Substitutions in a nanobody directed at the thioesterase YigI

The nanobody covers a surface of the bacterial medium/long-chain acyl-CoA thioesterase YigI formed by the N-terminal helix, a second helix with its following loop, and the C-terminal tail. All structures and binding effects described here come from computation, and none from experiment.

Target sequence: MSELFQFGKQVLASQPFSALLGTELEAFEPGKAVLTLAVRDELKQQHGFVHGGVVSYLADNALTYAGGSVLGDSVTSEYKINYLRPALGERLTARATVLSSGQKQAVCQCEVIALNNGEERLVAVAQGTISKVEGKR

Starting nanobody sequence: QVQLQESGGGLVQAGGSLRLSCAASGNTISFSTVGWYRQAPGKEREFVAAINRGGIATYADSVKGRFTISRDNAKNTVYLQMNSLKPEDTAVYYCASSMLKYWGQGTQVTVSS

The two are predicted to dock like this:
């Protein structure tokens, strides 16, 4: 959906931290969001893997995008992440989907995949609650 | 809840200019990305321009160099300045915010040759 996708790219451009990390929006449609970033040395921890904070950031942002696709302007209320494997490779991709939504909140899930030499590996999974930003009259 | 109202449309000759306004009420849009979209008869609605909360603007290729989007957060309003208008720009123009959850009613722009 080109309208929502273009809108989502503008929202991402307004996130200074995402710009610092080089995050790109790959897909955005109602109930689904895919964010990706290229791995570079500045994102790595002392053993050469992508820092867990970067993995968590990508999941968090993807969860919020997915929830936002059905709620509008929103923020992450909470989420949990499980790190399954070291994040190694040239690119990380977070794929988030809405599991359930109401008027004010959505529960979303996210898988984080690392691409390493042509192979994809699941490196983390997350689930969280995304909350609509309450407007004032 | 945000209510959006477009204004500034009308009939103009090719080569002319119009300025559209998207006024918001019910809540501030100063923290929101706002987009302009248009729909000509028999066509799908298409992206025209957007401005994020940091003031960064993006434009469709068909309007680059001719249209300018801007925002005045004190007036809770986003503008679309349309210069060098062409008959192909004839459409109903809509503004939208909040991940496209809120849309205005639209304003007609008609460019005669």
């Amino acid at each position: 959906m080109s309208e929502l996708f273009q809108f989502g790219k503008q929202v991402l451009a307004s996130q200074p931290f995402s710009a610092l990390l080089g995050t790109e929006l790959e897909a955005f449609e109602p109930g689904k969001a895919v964010l990706t970033l290229a791995v570079r040395d500045e994102l790595k921890q002392q053993h050469g893997f992508v820092h867990g904070g970067v993995v968590s950031y990508l999941a968090d942002n993807a969860l919020t995008y997915a929830g936002g696709s059905v709620l509008g302007d929103s923020v992450t209320s909470e989420y949990k992440i499980n790190y399954l494997r070291p994040a190694l490779g040239e690119r990380l991709t977070a794929r988030a989907t809405v599991l359930s939504s109401g008027q004010k909140q959505a529960v979303c899930q996210c898988e984080v995949i690392a691409l390493n030499n042509g192979e994809e590996r699941l490196v983390a999974v997350a689930q969280g609650t995304i909350s609509k930003v309450e407007g004032k009259r | 809840q945000v209510q959006l109202q477009e204004s500034g449309g009308g009939l103009v000759q090719a080569g002319g200019s119009l300025r559209l306004s998207c006024a918001a009420s019910g809540n501030t849009i100063s923290f929101s990305t706002v987009g302009w979209y248009r729909q000509a008869p028999g066509k799908e609605r298409e992206f025209v321009a957007a401005i994020n909360r940091g003031g960064i603007a993006t434009y469709a290729d068909s309007v680059k160099g001719r249209f300018t989007i801007s925002r005045d957060n004190a007036k809770n309003t986003v503008y679309l300045q349309m210069n060098s208008l062409k008959p192909e720009d004839t459409a109903v123009y809509y503004c939208a915010s909040s991940m496209l959850k809120y849309w205005g009613q639209g304003t007609q722009v008609t460019v005669s040759s």

Both chains are numbered sequentially, without an antibody numbering scheme. Initially, binder M99 in CDR3 lies among target F7, V11, F28, G68 and G72, while binder L100 rests against target E3, L4 and F7. CDR1 reaches target D73 and the tail, CDR2 meets target Q10 and S14, and framework R45 forms a salt bridge with target E3. Each step is compared with the reference, the best design up to that point.

Step 1. G26A+T33K is predicted to impair binding severely and is discarded. In CDR1, binder G26 only grazes target K136, whereas T33 lies against target F7. The variant cannot be placed reliably, so its contacts are unknown. A charged lysine may suit the aromatic surface of F7 poorly, although the two substitutions are not separated.

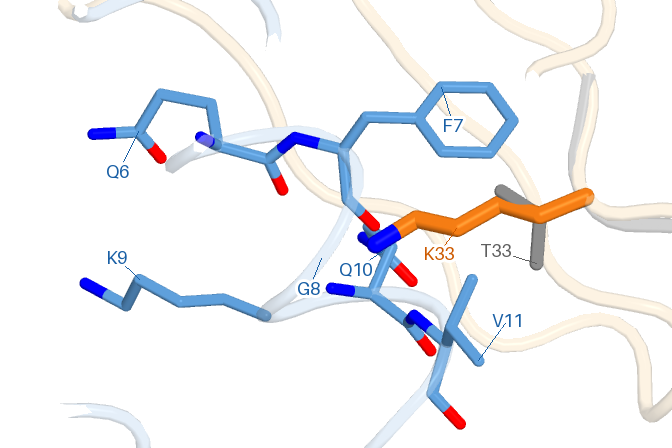
T33K, overlaid on the earlier pose near target F7, Q10 and V11, with the old side chain gray, the new one orange and target residues blue. These views use one predicted model apiece and draw its polar contacts as dashes; the text follows the consensus of the predictions, so the two can differ.

Step 2. S32G+M99Y is expected to be a stronger binder and becomes the reference. Binder Y99 keeps the methionine's contacts with target F7, V11, F28, G68 and G72 and adds target Y65 and D73. In CDR1, G32 gives up the serine's hydrogen bond to D73 and scarcely meets that residue. The broad aromatic ring plausibly fills this largely nonpolar pocket better, though the glycine may also contribute.

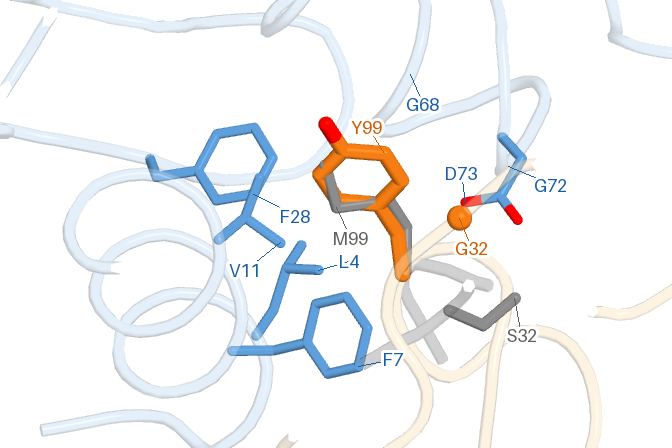
M99Y and S32G with target F7, V11, F28, G68, G72 and D73.

Step 3. Y99M+L100G is a much poorer predicted binder and is set aside. It removes the ring from the pocket and the neighboring leucine side chain from target E3 and F7, and no dependable pose emerges. Methionine is compatible with the starting complex, so the deeper damage may come from glycine, which offers little surface and loosens CDR3.

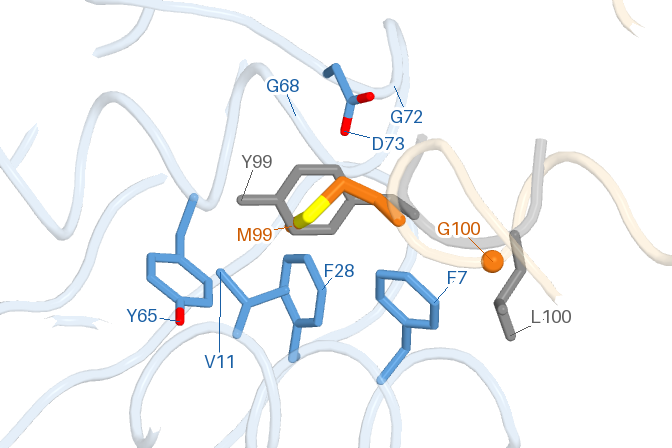
Y99M and L100G with target F7, V11, F28, Y65 and G68.

Step 4. S97T+Y99N is predicted to weaken binding sharply, leaving the reference unchanged. Binder S97 in CDR3 has only marginal contact with target F7, while Y99 occupies the pocket beside it. The variant's placement is uncertain. Asparagine is probably too short and polar to replace the ring, and the effect of the threonine is unresolved.

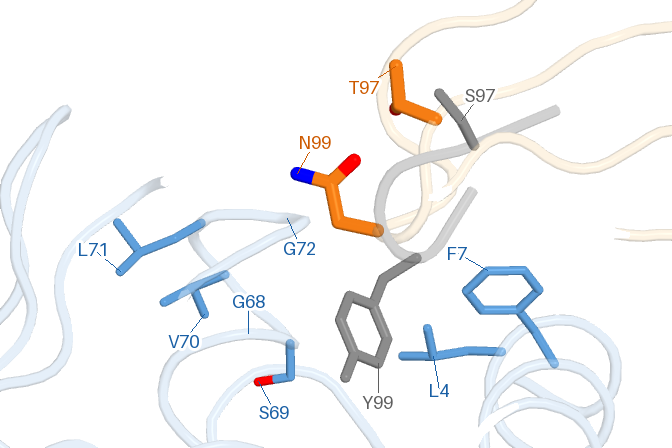
Y99N and S97T with target L4, F7, G68, L71 and G72.

Step 5. G32N+Y99V is expected to hurt considerably and is not retained. Asparagine adds a side chain where binder G32 skims target D73, and valine replaces the pocket tyrosine. The model settles on no clear arrangement. Valine is nonpolar but shorter than methionine or tyrosine, which suggests that position 99 needs reach as well as hydrophobicity.

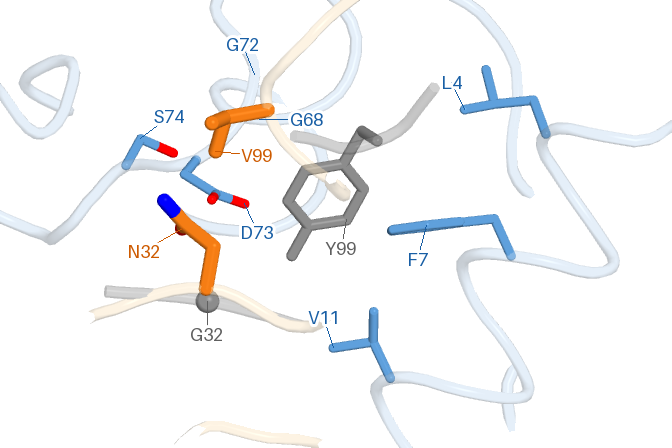
Y99V and G32N, overlaid on the earlier pose, with target F7, V11, G68, G72 and D73.

Step 6. G32Y+N52Y is expected to be a far weaker binder, and the reference stands. In CDR2, binder N52 touches target S14 and hydrogen-bonds to its backbone, while G32 sits at the edge of target D73. No trustworthy complex is obtained. Two added rings may crowd these sites, and tyrosine is unlikely to reproduce the asparagine's short polar link.

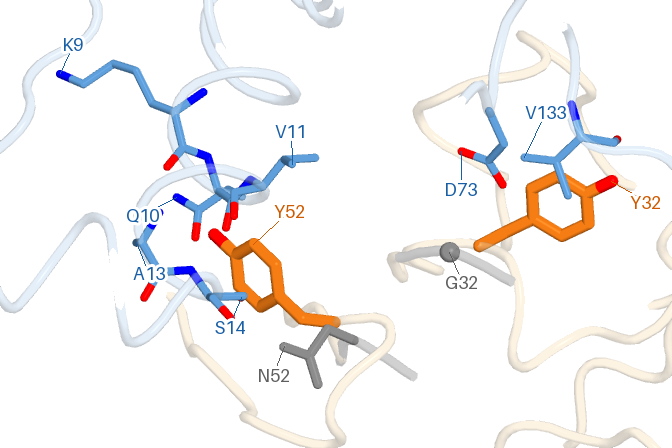
N52Y and G32Y, overlaid on the earlier pose, with target Q10, A13, S14 and D73.

Step 7. L100Y+Y102D is predicted to impair binding greatly and is dropped. Within CDR3, binder L100 lies against target E3 and F7, and Y102 brushes target K132. Aspartate could in principle pair with that lysine, but the variant has no reliable pose to show it. The ring at 100 may fit the helix poorly, or the loop may depend on Y102 for its shape.

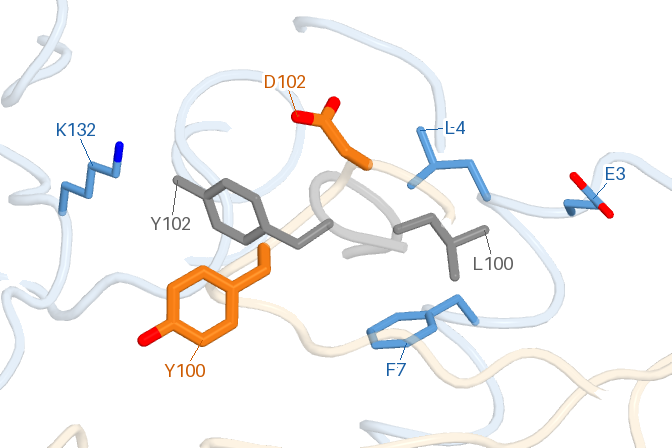
L100Y and Y102D, overlaid on the earlier pose, with target E3, L4, F7 and K132.

Step 8. F31Y+S98Y is a markedly poorer predicted binder and is not kept. Binder F31 in CDR1 has only slight contact with target G135. Binder S98 in CDR3 nestles against target G72 and D73 and hydrogen-bonds to the D73 backbone. The variant's position is unresolved, but so close an approach to the main chain probably leaves little room for a ring at 98.

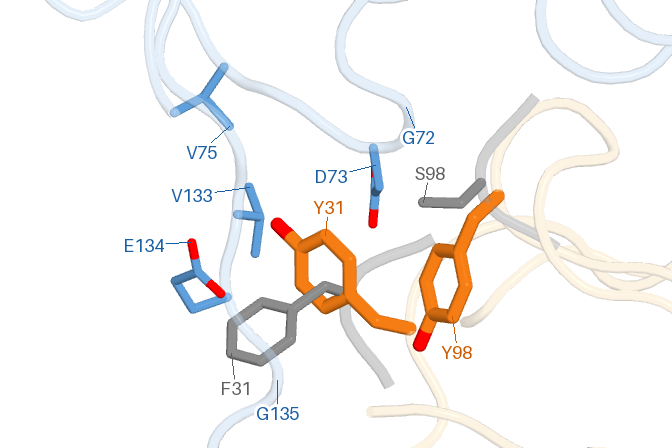
S98Y and F31Y with target G72, D73, V133 and G135.

Step 9. N27D+L100R is expected to hurt substantially, so neither substitution continues. Binder N27 in CDR1 hydrogen-bonds to the backbone of target G135, and aspartate lacks its side-chain donor. Arginine at 100 might pair with target E3, but it also puts charge where the leucine covers target F7. Without a credible pose, either explanation remains possible.

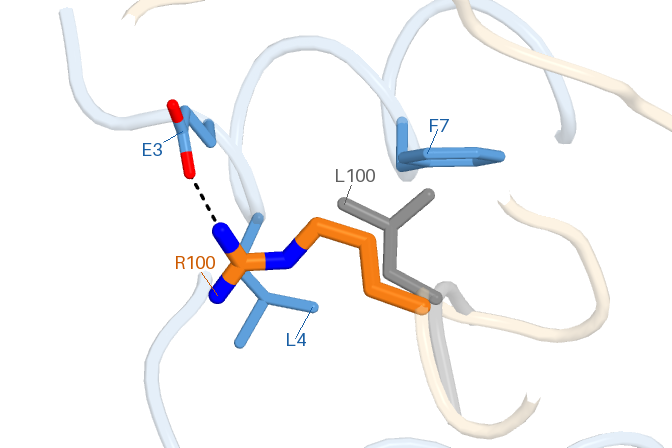
L100R with target E3, L4 and F7.

Step 10. F31S+S98T is predicted to weaken binding drastically and is discarded. Serine removes the binder ring near target G135, while threonine keeps a hydroxyl at 98 but adds a methyl beside target G72 and D73. The complex is no longer well defined. Even this small branch may crowd the target loop, or the ring at 31 may support CDR1 more than its faint contact suggests.

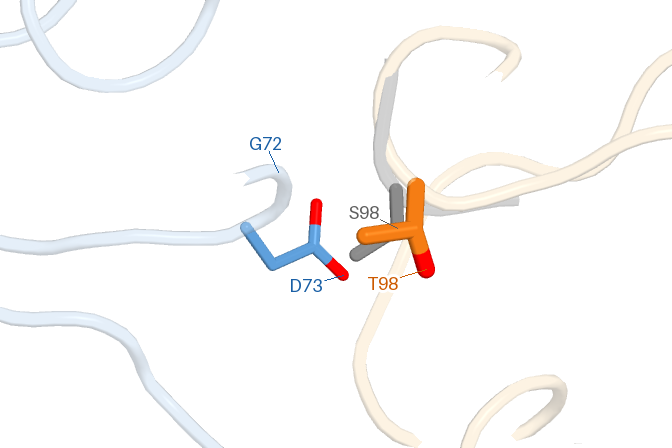
S98T with target G72 and D73.

Step 11. Y99M+L100P is expected to be a much weaker binder and is set aside. The binder again loses its pocket ring and the leucine against target E3 and F7, and it cannot be positioned with confidence. Proline lacks leucine's reach and restricts the backbone, which may distort the CDR3 segment that presents residue 99.

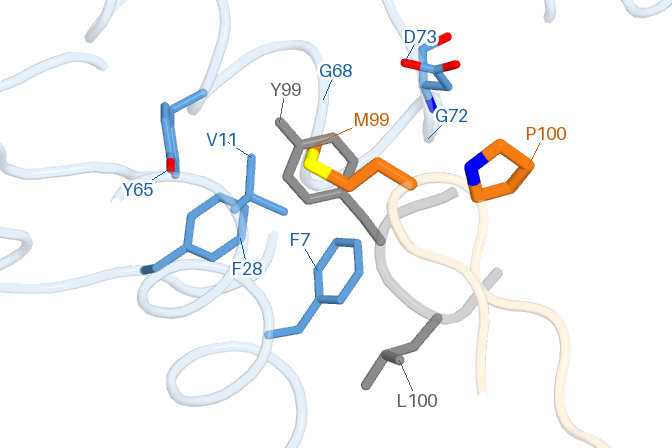
Y99M and L100P with target F7, V11, F28, Y65 and G68.

Step 12. F31Q+K101G is predicted to impair binding heavily, and the reference is unchanged. Binder K101 in CDR3 hydrogen-bonds to the backbone of target L71, although it lies near the like charge of target K132. Glycine removes that charge but adds flexibility, while glutamine replaces the ring near target G135. No convincing pose results, so any electrostatic relief appears to be outweighed.

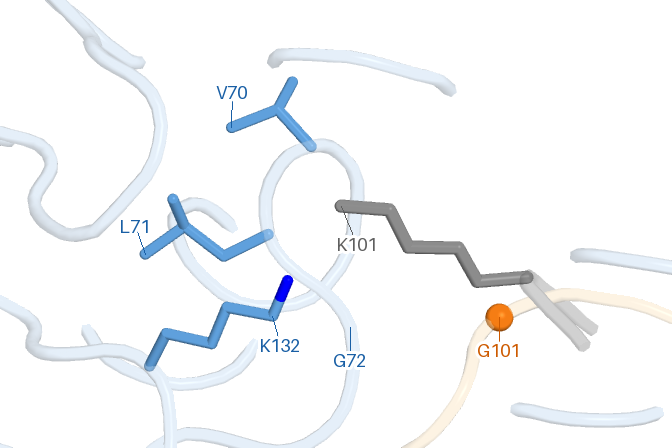
K101G, overlaid on the earlier pose, with target V70, L71, G72 and K132.

Step 13. F31Y+T33L is predicted to improve binding and is carried forward. Binder L33 keeps the threonine's contacts with target F7 and V11 and extends to Q10, consistent with a longer nonpolar side chain covering more of the helix. Binder Y31 now lies against target V133, where phenylalanine only skimmed G135. Elsewhere, binder K101 gains contact with target G72, and W103 with target E3. Credit cannot be divided, but the acceptance of Y31 here points to S98Y as the likelier problem in step 8.

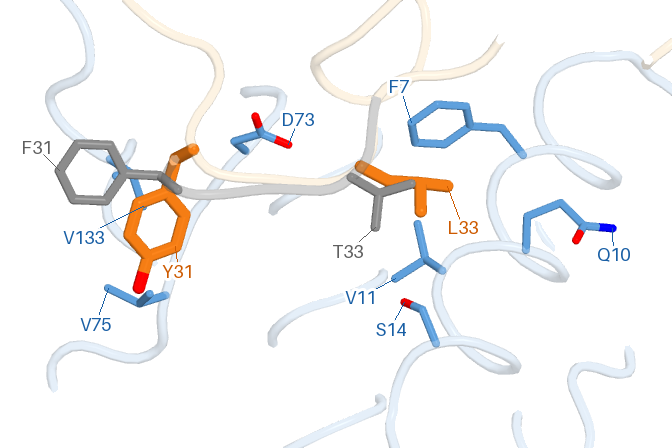
T33L and F31Y with target F7, Q10, V11, D73 and V133.

Step 14. G26K+T58L is a better predicted binder and becomes the new reference. Binder G26 has no persistent target contact, whereas K26 forms a main-chain hydrogen bond with the backbone of target R137, which need not depend on the lysine's charge. In CDR2, L58 trades the threonine's hydrogen bond to target Q10 for packing against Q10 and A13. Binder Y37 now hydrogen-bonds to Q10, perhaps compensating, and the Y31 backbone bonds to target D73. The gain may reflect fuller helix coverage, better alignment with the tail, or both.

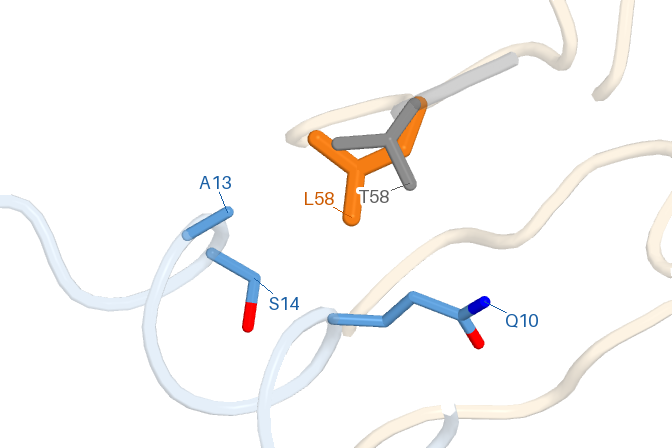
T58L with target Q10, A13 and S14.

Step 15. S30Y+L100I is expected to hurt badly and is not retained. Binder S30 in CDR1 hydrogen-bonds to target D73, a link that tyrosine's distant hydroxyl is unlikely to preserve. Isoleucine keeps position 100 nonpolar beside target E3 and F7 but branches nearer the backbone. The variant's placement is too uncertain to tell which change matters more.

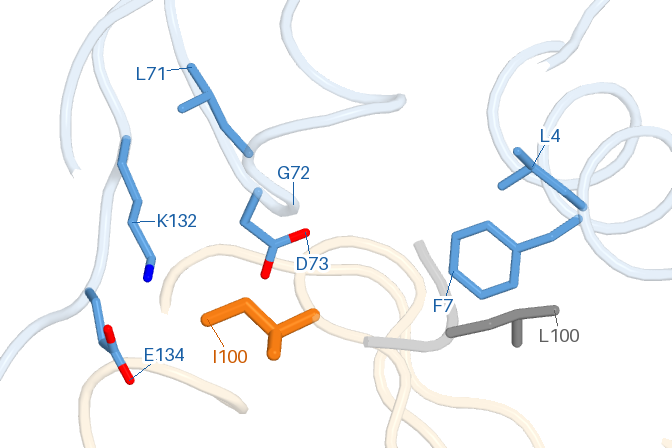
L100I, overlaid on the earlier pose, with target L4, F7, L71 and G72.

Step 16. G32R+Y102N is predicted to weaken binding greatly and is discarded. Binder R32 forms a salt bridge with target D73, which glycine scarcely reaches, while N102 loses the tyrosine's light contacts with target K132 and E134. The hydrogen bonds from binder K26, T28 and S30 to target R137, G135 and D73, respectively, also disappear. Arginine may compete with S30 and displace CDR1, costing more than its salt bridge supplies, although N102 may share responsibility.

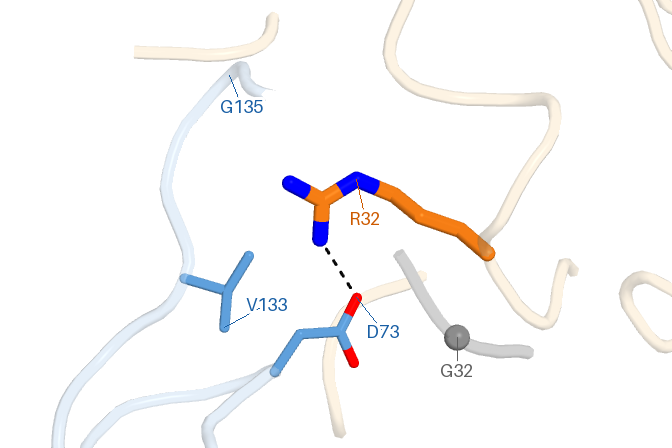
G32R with target D73, V133 and G135.

The best design is that of step 14, carrying G26K+F31Y+S32G+T33L+T58L+M99Y. It is expected to be a far stronger binder than the starting nanobody, and its interface is modelled with confidence.

Final nanobody sequence: QVQLQESGGGLVQAGGSLRLSCAASKNTISYGLVGWYRQAPGKEREFVAAINRGGIALYADSVKGRFTISRDNAKNTVYLQMNSLKPEDTAVYYCASSYLKYWGQGTQVTVSS

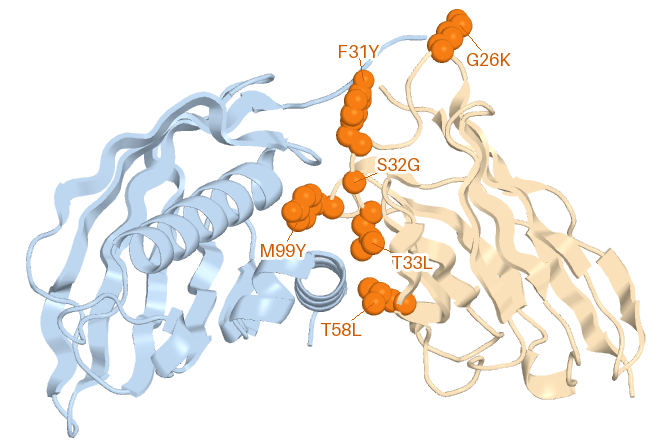
The whole final complex, with the target pale blue, the binder pale orange and side chains that differ from the start as orange spheres.

Because the substitutions come in pairs, preferences at single positions are inferences. On the nonpolar part of this target, the predictions favor a large aromatic side chain at binder position 99, in the pocket around target F7, V11, F28, G68 and G72. They favor leucines at binder 33, 58 and 100 along the N-terminal helix, with framework Y37 and R45 providing polar partners for target Q10 and E3, and N52 bonding to the S14 backbone.

Around target D73, the predictions favor small binder residues: hydrogen-bonding serines at 30 and 98, and glycine at 32. Along the target's tail, they favor tyrosine at binder 31 against V133 to G135, with binder residues 26 to 28 bonding to the main chain. Binder K101 and Y102 are best left in place. The changes to avoid are short side chains at 99, replacement of L100, charge at 33, and added bulk at 30, 32, 52 or 98, even where it offers a salt bridge.